The target is the ribosome-associated translation inhibitor RaiA from Acidobacteriota bacterium.

Target sequence: MRLLLTGRQVEITSTLRRLVDARLAKLERRLGDALMSVQVVLSKEKNRFVAEIVTHARQDHILTGVGTAASWSASLTGAVKKVLQQAETVKGKWQQRKRSATSVRNLPPAVQVRAPRTRRRA

Starting antibody Fv, heavy chain (HC) and light chain (LC), each numbered sequentially: VH: QVQLQESGPGLVKPSETLSLTCAVSGYSVSDFSALGWIRQPPGKGLEWIGSIYLLRITSYNPSLKSRVTISVDTSKNQFSLKLSSVTAADTAVYYCAGREFGRELFDNWGQGTLVTVSS VL: QSVLTQPPSVSAAPGQKVTISCSGSSSNIGSNGVSWYQQLPGTAPKRLIYDNNRRESGIPDRFSGSKSGTSATLGITGLQTGDEADYYCGTEDSDARTVFGGGTKLEIK

Computed backbone of the complex, before any changes:
């Protein structure tokens, strides 16, 4: 996984980098080799810590999430939660594609020269 | 004060390329997590055209994807839209918009520019 | 048509309140924060609410937002004639696509 971590008027200390790495670990496990890159942008807005995560996954899927909270830990957790929810939806589409291909085998035999392909379900 | 301003021809002939530029002032284009284009056909709702994240990662409306290019010129503090092979269905008000970091969706919009596709 | 479903219109008297609904799916409203935009006649959309219930700077607290599951609601109290506009909900879906509702015309009668 490629990680680009940027602070906007925020110093990226080694402690803060370790926190980011720890919060991204679940995303890394859930996407595995489908995870191509992650960009994390950290900023402060008045009394709030803001974390934005932009994830590039296979088949050019982009997953984004913003977390805003009173600490870096809570803001990163919120941002990761949004990205993970999107990751689950995207993985479902990959798995649904496999199941659709498998279900073609349940169609009745056709005698014609060409049969229509399996109808897509929503 | 952040301002976005669209510019470009208001009339485009069918089959040609619609080309618009958004000038950004008050902020740098790099101050936005995403920059985008939205259009609104007369009397209709908003239609997202595409976005560019972190100045390089693009996402396009699937119905337009084959005809759309969004690019950024950081030296001029501008970003642009090209929509090729236009038809009358592409007549709309075109908005440029920016998403500041931490804001989730477009919080800054240009005033919009009408583009008419007509012979 | 619109990925997010809104009523085409709502109406109420000055001083009253109104709610505008926005219905989506797990891949959009269920996965991301909802924004609400006001579009006065002849103008660009102006964001009122983001992240479901956070007001933009300068927006009075008579505008409020909420989300439950895959639905979101904009609430407006103390209606004024200047609130007559089209209102759009919007969010980002799981594929980094921006999606909008079809818009709701608010009439003040």
């Amino acid at each position: 996984m490629r990680l680009l971590l940027t602070g906007r008027q925020v110093e990226i200390t080694s402690t803060l980098r370790r926190l980011v790495d720890a919060r991204l670990a679940k995303l890394e496990r859930r996407l595995g080799d489908a995870l191509m890159s992650v960009q994390v942008v950290l900023s402060k807005e008045k009394n709030r810590f803001v974390a934005e995560i932009v994830t590039h996954a296979r088949q050019d899927h982009i997953l984004t999430g913003v977390g805003t909270a009173a600490s870096w830990s809570a803001s990163l957790t919120g941002a990761v939660k949004k990205v993970l929810q999107q990751a689950e939806t995207v993985k479902g589409k990959w798995q649904q594609r496999k199941r659709s291909a498998t279900s073609v085998r349940n169609l009745p035999p056709a005698v014609q020269v060409r049969a229509p392909r399996t109808r897509r379900r929503a | 004060q952040v301002q976005l301003q669209e510019s470009g021809p208001g009339l485009v002939k069918p089959s040609e390329t619609l080309s618009l530029t958004c000038a950004v002032s008050g902020y740098s284009v790099s101050d936005f997590s995403a920059l985008g284009w939205i259009r609104q056909p007369p009397g209709k709702g908003l239609e997202w055209i595409g976005s560019i994240y972190l100045l390089r990662i693009t996402s396009y409306n699937p119905s337009l994807k084959s005809r759309v290019t969004i690019s950024v010129d950081t030296s001029k503090n501008q970003f642009s839209l090209k929509l090729s092979s236009v038809t009358a269905a592409d007549t709309a008000v075109y908005y440029c918009a920016g998403r500041e970091f931490g804001r989730e969706l477009f919080d800054n919009w240009g005033q919009g520019t009408l583009v008419t596709v007509s012979s | 048509q619109s990925v997010l479903t809104q009523p085409p219109s709502v109406s109420a008297a000055p001083g009253q309140k109104v709610t505008i609904s926005c219905s989506g799916s797990s891949s959009n409203i269920g996965s991301n924060g909802v924004s609400w935009y006001q579009q006065l006649p002849g103008t660009a959309p102006k964001r009122l609410i983001y992240d479901n219930n956070r007001r933009e700077s300068g927006i009075p607290d008579r505008f409020s937002g909420s989300k439950s599951g895959t639905s979101a609601t904009l609430g407006i109290t103390g209606l004024q004639t200047g609130d007559e506009a089209d209102y759009y909900c919007g969010t980002e879906d799981s594929d980094a696509r921006t999606v909008f509702g079809g818009g709701t015309k608010l009439e003040i009668k």

Every structure and every change in binding described here was computed by a structure prediction model, not measured.

## Round 1: HC S59->N / F101->P

Incorporating HC S59->N / F101->P was predicted to reduce affinity greatly, so the working design remained the starting antibody. In that design, S59 in CDR-H2 only grazed the target's I62, while F101 in CDR-H3 packed against the target's R8 and V41. With both replacements in place, the model could not settle on a reliable placement, so the new contacts are unknown. One plausible reason is that proline stiffened the loop right beside HC G102, whose backbone hydrogen-bonded to the target's E52.

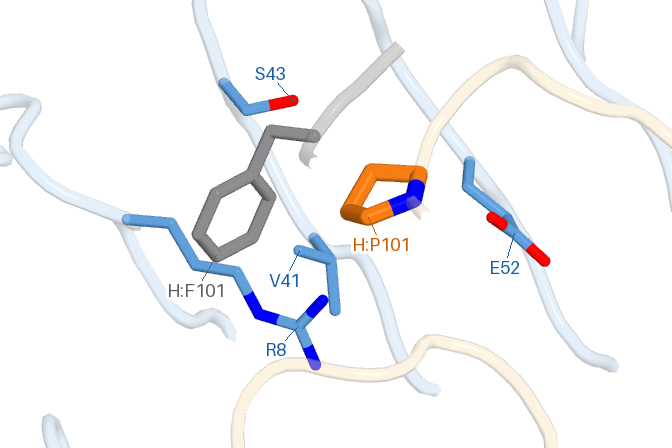
Close-up of HC F101->P, with the old side chain gray, the new one orange, and the target's R8, V41, S43 and E52 blue. In every panel, a dashed line is a polar contact in that particular model; only those that persist from model to model count as bonds in the text.

## Round 2: HC S30->G / F101->L / R103->Y

HC S30->G / F101->L / R103->Y likely disfavored complex formation, and by a wide margin; none of the three was kept. S30 in CDR-H1 had made only slight contact with the target's R8, and F101 had covered R8 and V41. R103, in CDR-H3, had formed a salt bridge with the target's E45. The variant's pose was again unreliable. Tyrosine carries no positive charge to pair with E45, which may have contributed, though the three replacements cannot be separated.

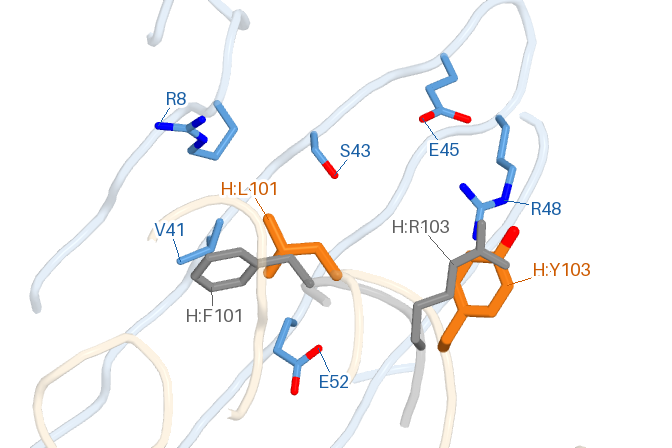
Close-up of HC F101->L / R103->Y, with the target's R8, V41, S43, E45, R48 and E52.

## Round 3: HC I57->F / S59->N

With HC I57->F / S59->N, binding was predicted to come out stronger than for the working design, and both replacements were carried forward. I57, in CDR-H2, had packed on the target's I62; F57 covered both I62 and H56. N59 made no lasting contact. The antibody also shifted on the target: LC D95 and A96 gave up hydrogen bonds to H61 and I62, while the backbone of LC D93 gained one to Q86. The larger aromatic ring at HC 57 probably helped by covering more of the target, but N59 came with it and its share is unknown.

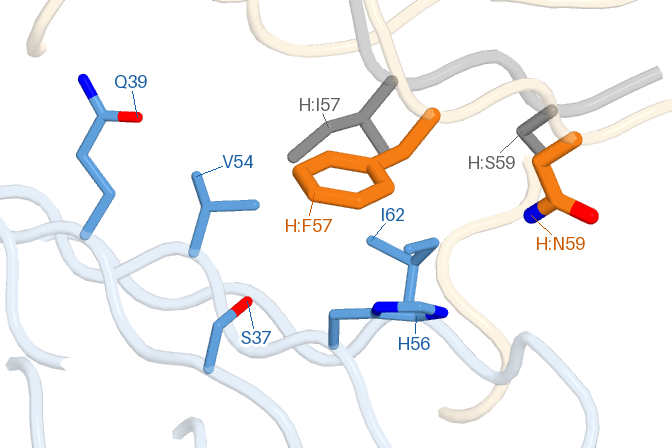
Close-up of HC I57->F / S59->N, with the target's S37, Q39, V54, H56 and I62.

## Round 4: HC F57->V / LC S31->H / LC A96->R

The engagement of the HC F57->V / LC S31->H / LC A96->R variant with the target likely faded badly, and the working design stood. F57 had packed on the target's H56 and I62, LC S31 in CDR-L1 had brushed K82 and Q85, and LC A96 in CDR-L3 had nestled against I62. No trustworthy pose emerged for the variant. A long, charged arginine is a poor match for the nonpolar I62 that small A96 had touched, which may be part of the answer.

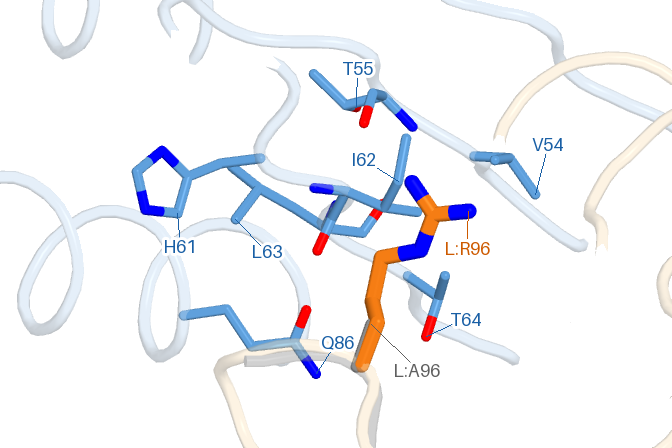
Close-up of LC A96->R, the variant laid onto the earlier design's pose, with the target's V54, T55, H61, I62, L63, T64 and Q86.

## Round 5: HC Y53->F / R103->L

Binding to the target was assessed for the HC Y53->F / R103->L variant, which was predicted to bind much less strongly than the working design. Neither replacement was kept. Y53, in CDR-H2, had packed on the target's I62 and T64, while R103 had by now only light contact with E45. The model gave no dependable pose for the variant, and the earlier contacts do not explain so large a loss.

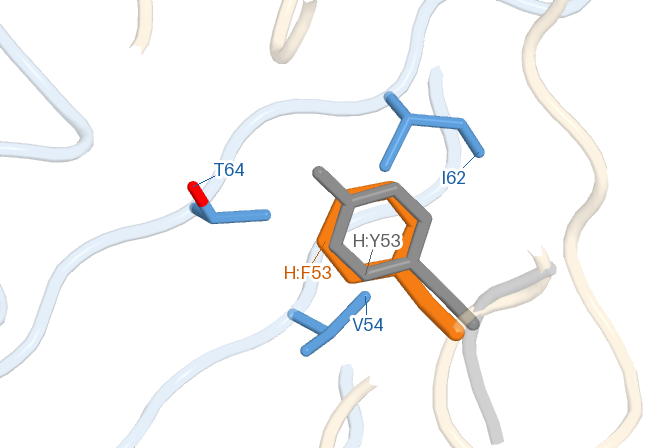
Close-up of HC Y53->F, with the target's V54, I62 and T64.

## Round 6: HC S33->M / F101->V / LC D93->K

What the HC S33->M / F101->V / LC D93->K variant did to predicted binding, relative to the working design, was improve it greatly. All three replacements were carried forward. S33, in CDR-H1, had hydrogen-bonded to the target's E52; M33 packed on E52 and V41 instead. V101 kept F101's contact with V41 but not the one with R8. LC K93 merely grazed Q86, losing D93's backbone hydrogen bond. Nearby, HC L54 now reached V41 and Y53 reached V54, although HC E104 lost its salt bridge with K82. The added nonpolar contact around V41 may account for the gain, which belongs to the three together.

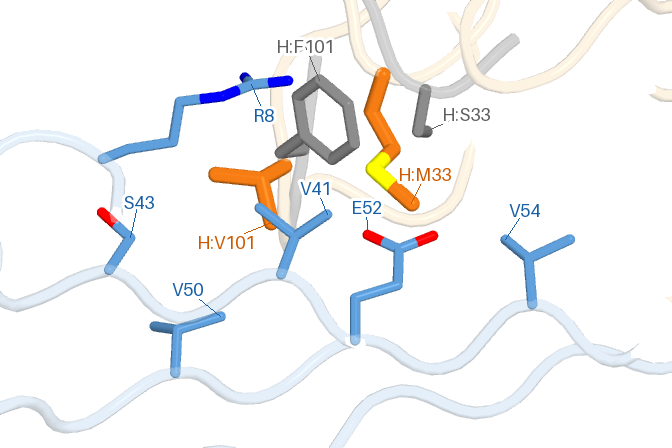
Close-up of HC S33->M / F101->V, with the target's R8, V41, S43, V50, E52 and V54.

## Round 7: HC M33->A / L54->G / LC E92->L

Incorporating HC M33->A / L54->G / LC E92->L was expected to reduce affinity greatly, and the working design was left unchanged. M33 had packed on the target's V41 and E52, and L54, in CDR-H2, on Q39, V41 and V54. LC E92, in CDR-L3, had hydrogen-bonded to T64. The variant had no reliable pose. Cutting back two sizable nonpolar side chains probably stripped cover from V41 and V54, though LC E92->L may also have mattered.

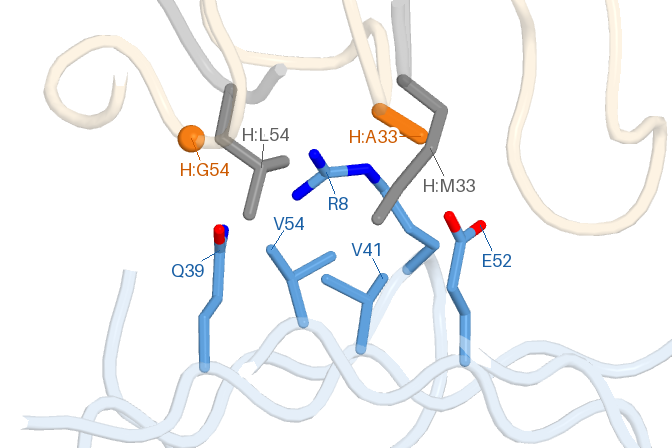
Close-up of HC M33->A / L54->G, with the target's R8, Q39, V41, E52 and V54.

## Round 8: HC Y53->L / F57->Y

HC Y53->L / F57->Y likely disfavored complex formation, so neither replacement was kept. Y53 had packed on the target's V54, I62 and T64; L53 held on to V54 alone. Y57 retained all of F57's packing, on Q39, V54, H56 and I62, and added hydrogen bonds to S37 and Q39. The contacts lost at HC 53 may have outweighed those new bonds, but the pair was not tested apart.

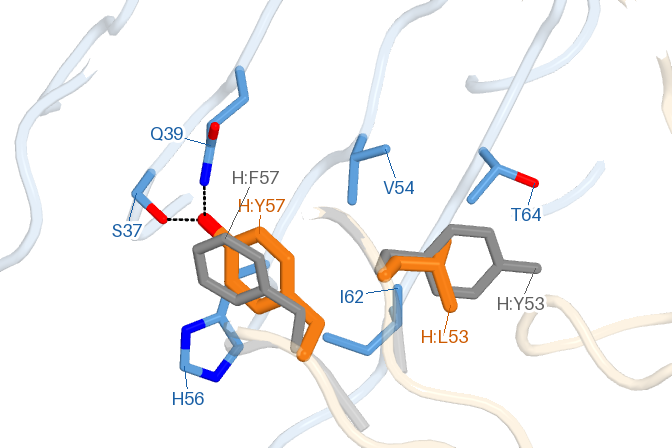
Close-up of HC Y53->L / F57->Y, with the target's S37, Q39, V54, H56, I62 and T64.

## Round 9: HC D31->T / F57->S / LC S94->N

With HC D31->T / F57->S / LC S94->N, binding was predicted to come out weaker than for the working design, which stayed in place. T31, in CDR-H1, preserved D31's backbone hydrogen bond to the target's R8 and packed on R8 as well. LC N94, in CDR-L3, grazed Q86 and T89 just as S94 had. S57 hydrogen-bonded to Q39 but packed only on I62, giving up V54 and H56. A small, polar serine covers less nonpolar surface than phenylalanine, which is the likeliest cause.

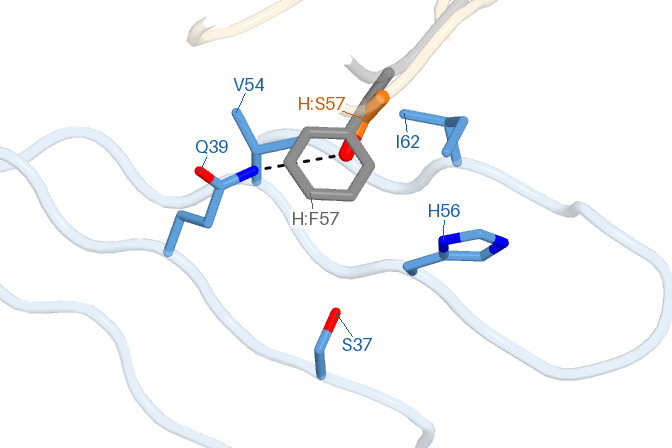
Close-up of HC F57->S, with the target's S37, Q39, V54, H56 and I62.

## Round 10: LC S94->A

The LC S94->A variant's engagement with the target likely faded, and S94 was retained. S94 had lightly touched the target's Q86 and T89; A94 touched only T89. Elsewhere, LC N32 and D95 gained hydrogen bonds to Q86 and H61, while the backbone of HC D31 lost its bond to R8. This was a single replacement, so the predicted loss is its own, but these mixed contacts do not clearly explain it.

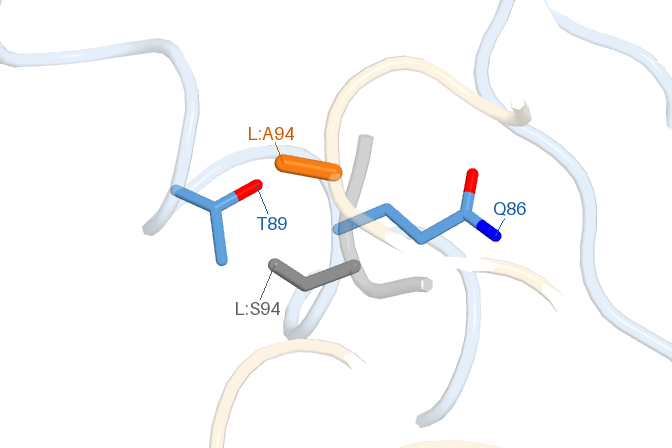
Close-up of LC S94->A, with the target's Q86 and T89.

## Round 11: HC F57->R / LC S31->R / LC E92->H

Binding to the target was assessed for the HC F57->R / LC S31->R / LC E92->H variant, which was predicted to bind far less strongly than the working design. Nothing was carried forward. R57 hydrogen-bonded to the target's H56 and packed on H56 and I62, but lost Q39 and V54. LC R31 kept S31's backbone hydrogen bond to K82 and added one to T89, while LC H92 lost E92's bond to T64. Putting a charged side chain where a nonpolar ring had packed may have been costly, even though HC R103 regained its salt bridge with E45.

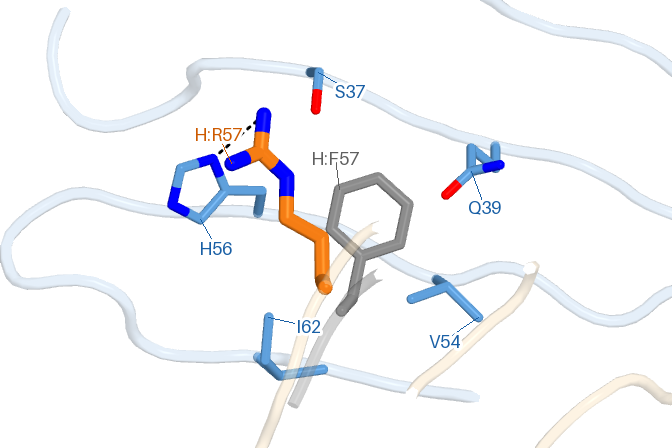
Close-up of HC F57->R, with the target's S37, Q39, V54, H56 and I62.

## Round 12: HC G102->M / LC N32->R

What the HC G102->M / LC N32->R variant did to predicted binding, relative to the working design, was reduce it severely, so both replacements were dropped. M102, in CDR-H3, kept G102's backbone hydrogen bond to the target's E52 and packed on S43, K44, E45, R48 and V50. LC R32, in CDR-L1, hydrogen-bonded to T64 and packed on Q86. Yet the antibody shifted, HC Y53 lost V54, and HC R103 came near the like-charged R48. A bulky side chain where glycine has none may have forced that shift.

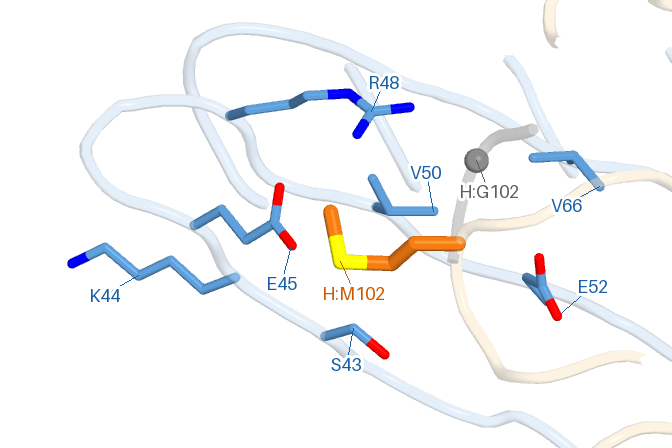
Close-up of HC G102->M, with the target's S43, K44, E45, R48, V50, E52 and V66.

## Round 13: LC E92->T

LC E92->T likely favored complex formation, and it was carried forward. E92 had hydrogen-bonded to the target's T64; T92 gave that up and only skimmed Q86. The gains lay on the other chain: the side chain of HC N59 hydrogen-bonded to the backbone of I62 and packed on that residue, and HC R103 formed a salt bridge with E45. Those heavy-chain contacts may have more than repaid the lost bond.

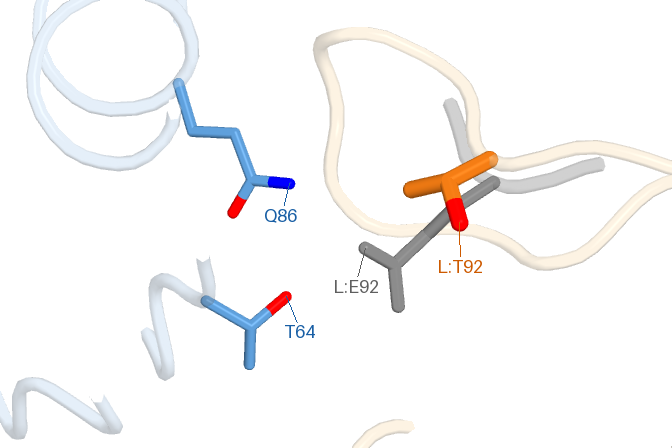
Close-up of LC E92->T, with the target's T64 and Q86.

## Round 14: HC G102->K

Incorporating HC G102->K was predicted to reduce affinity greatly, and G102 stayed. Its backbone had hydrogen-bonded to the target's E52; with lysine there, no dependable pose was found. As the only replacement, K102 bears the whole predicted loss. The likely problem is a long side chain at a position where glycine has none.

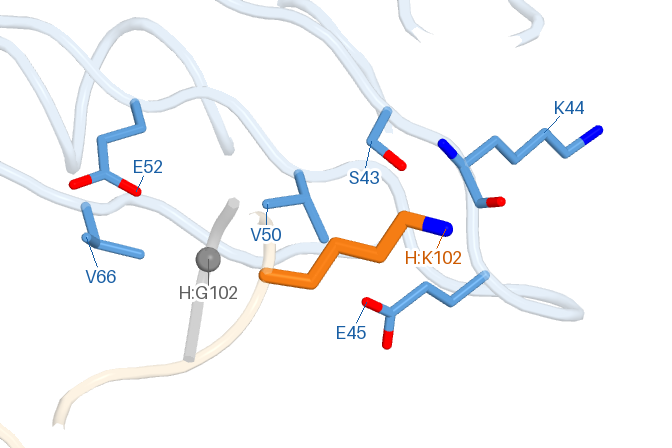
Close-up of HC G102->K, the variant laid onto the earlier design's pose, with the target's S43, K44, E45, V50, E52 and V66.

## The final design

The best design overall was the one from round 13, predicted to bind far more strongly than the start. It carries HC S33->M / I57->F / S59->N / F101->V and LC E92->T / D93->K.

Final design: VH: QVQLQESGPGLVKPSETLSLTCAVSGYSVSDFMALGWIRQPPGKGLEWIGSIYLLRFTNYNPSLKSRVTISVDTSKNQFSLKLSSVTAADTAVYYCAGREVGRELFDNWGQGTLVTVSS VL: QSVLTQPPSVSAAPGQKVTISCSGSSSNIGSNGVSWYQQLPGTAPKRLIYDNNRRESGIPDRFSGSKSGTSATLGITGLQTGDEADYYCGTTKSDARTVFGGGTKLEIK

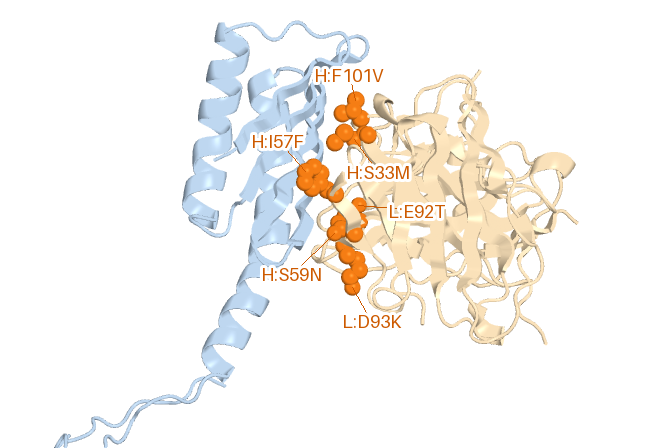
The whole final complex, with the target pale blue, the binder pale orange, and the side chains that differ from the start shown as orange spheres.

## What this target wants from a binder

The predictions favor a heavy chain that lays nonpolar side chains over the target's V41, V54 and I62. HC 57 is the best-explored position: phenylalanine was in every improved design, while valine, tyrosine, serine and arginine all appeared in weaker ones, always alongside other replacements. A large nonpolar aromatic is therefore the favored choice, and a small polar or charged residue is best avoided. M33, L54 and V101 supply cover around V41, and Y53 does so near V54 and T64; both replacements tried at Y53 came in weaker combinations.

Charge and polarity matter at the edges of this patch. HC R99 and R103 pair with the target's E52 and E45. R99 was never varied, but both uncharged replacements of R103 sat in much weaker variants, so a positive charge is the safer choice there. N59 suits the backbone of I62, although its contact appeared only in some poses.

The clearest warning concerns HC G102: lysine alone, and methionine in company, were each predicted to cost a great deal, so this position should stay glycine. On the light chain, threonine at 92 and serine at 94 are favored by single replacements, though the contacts at 94 leave the reason open.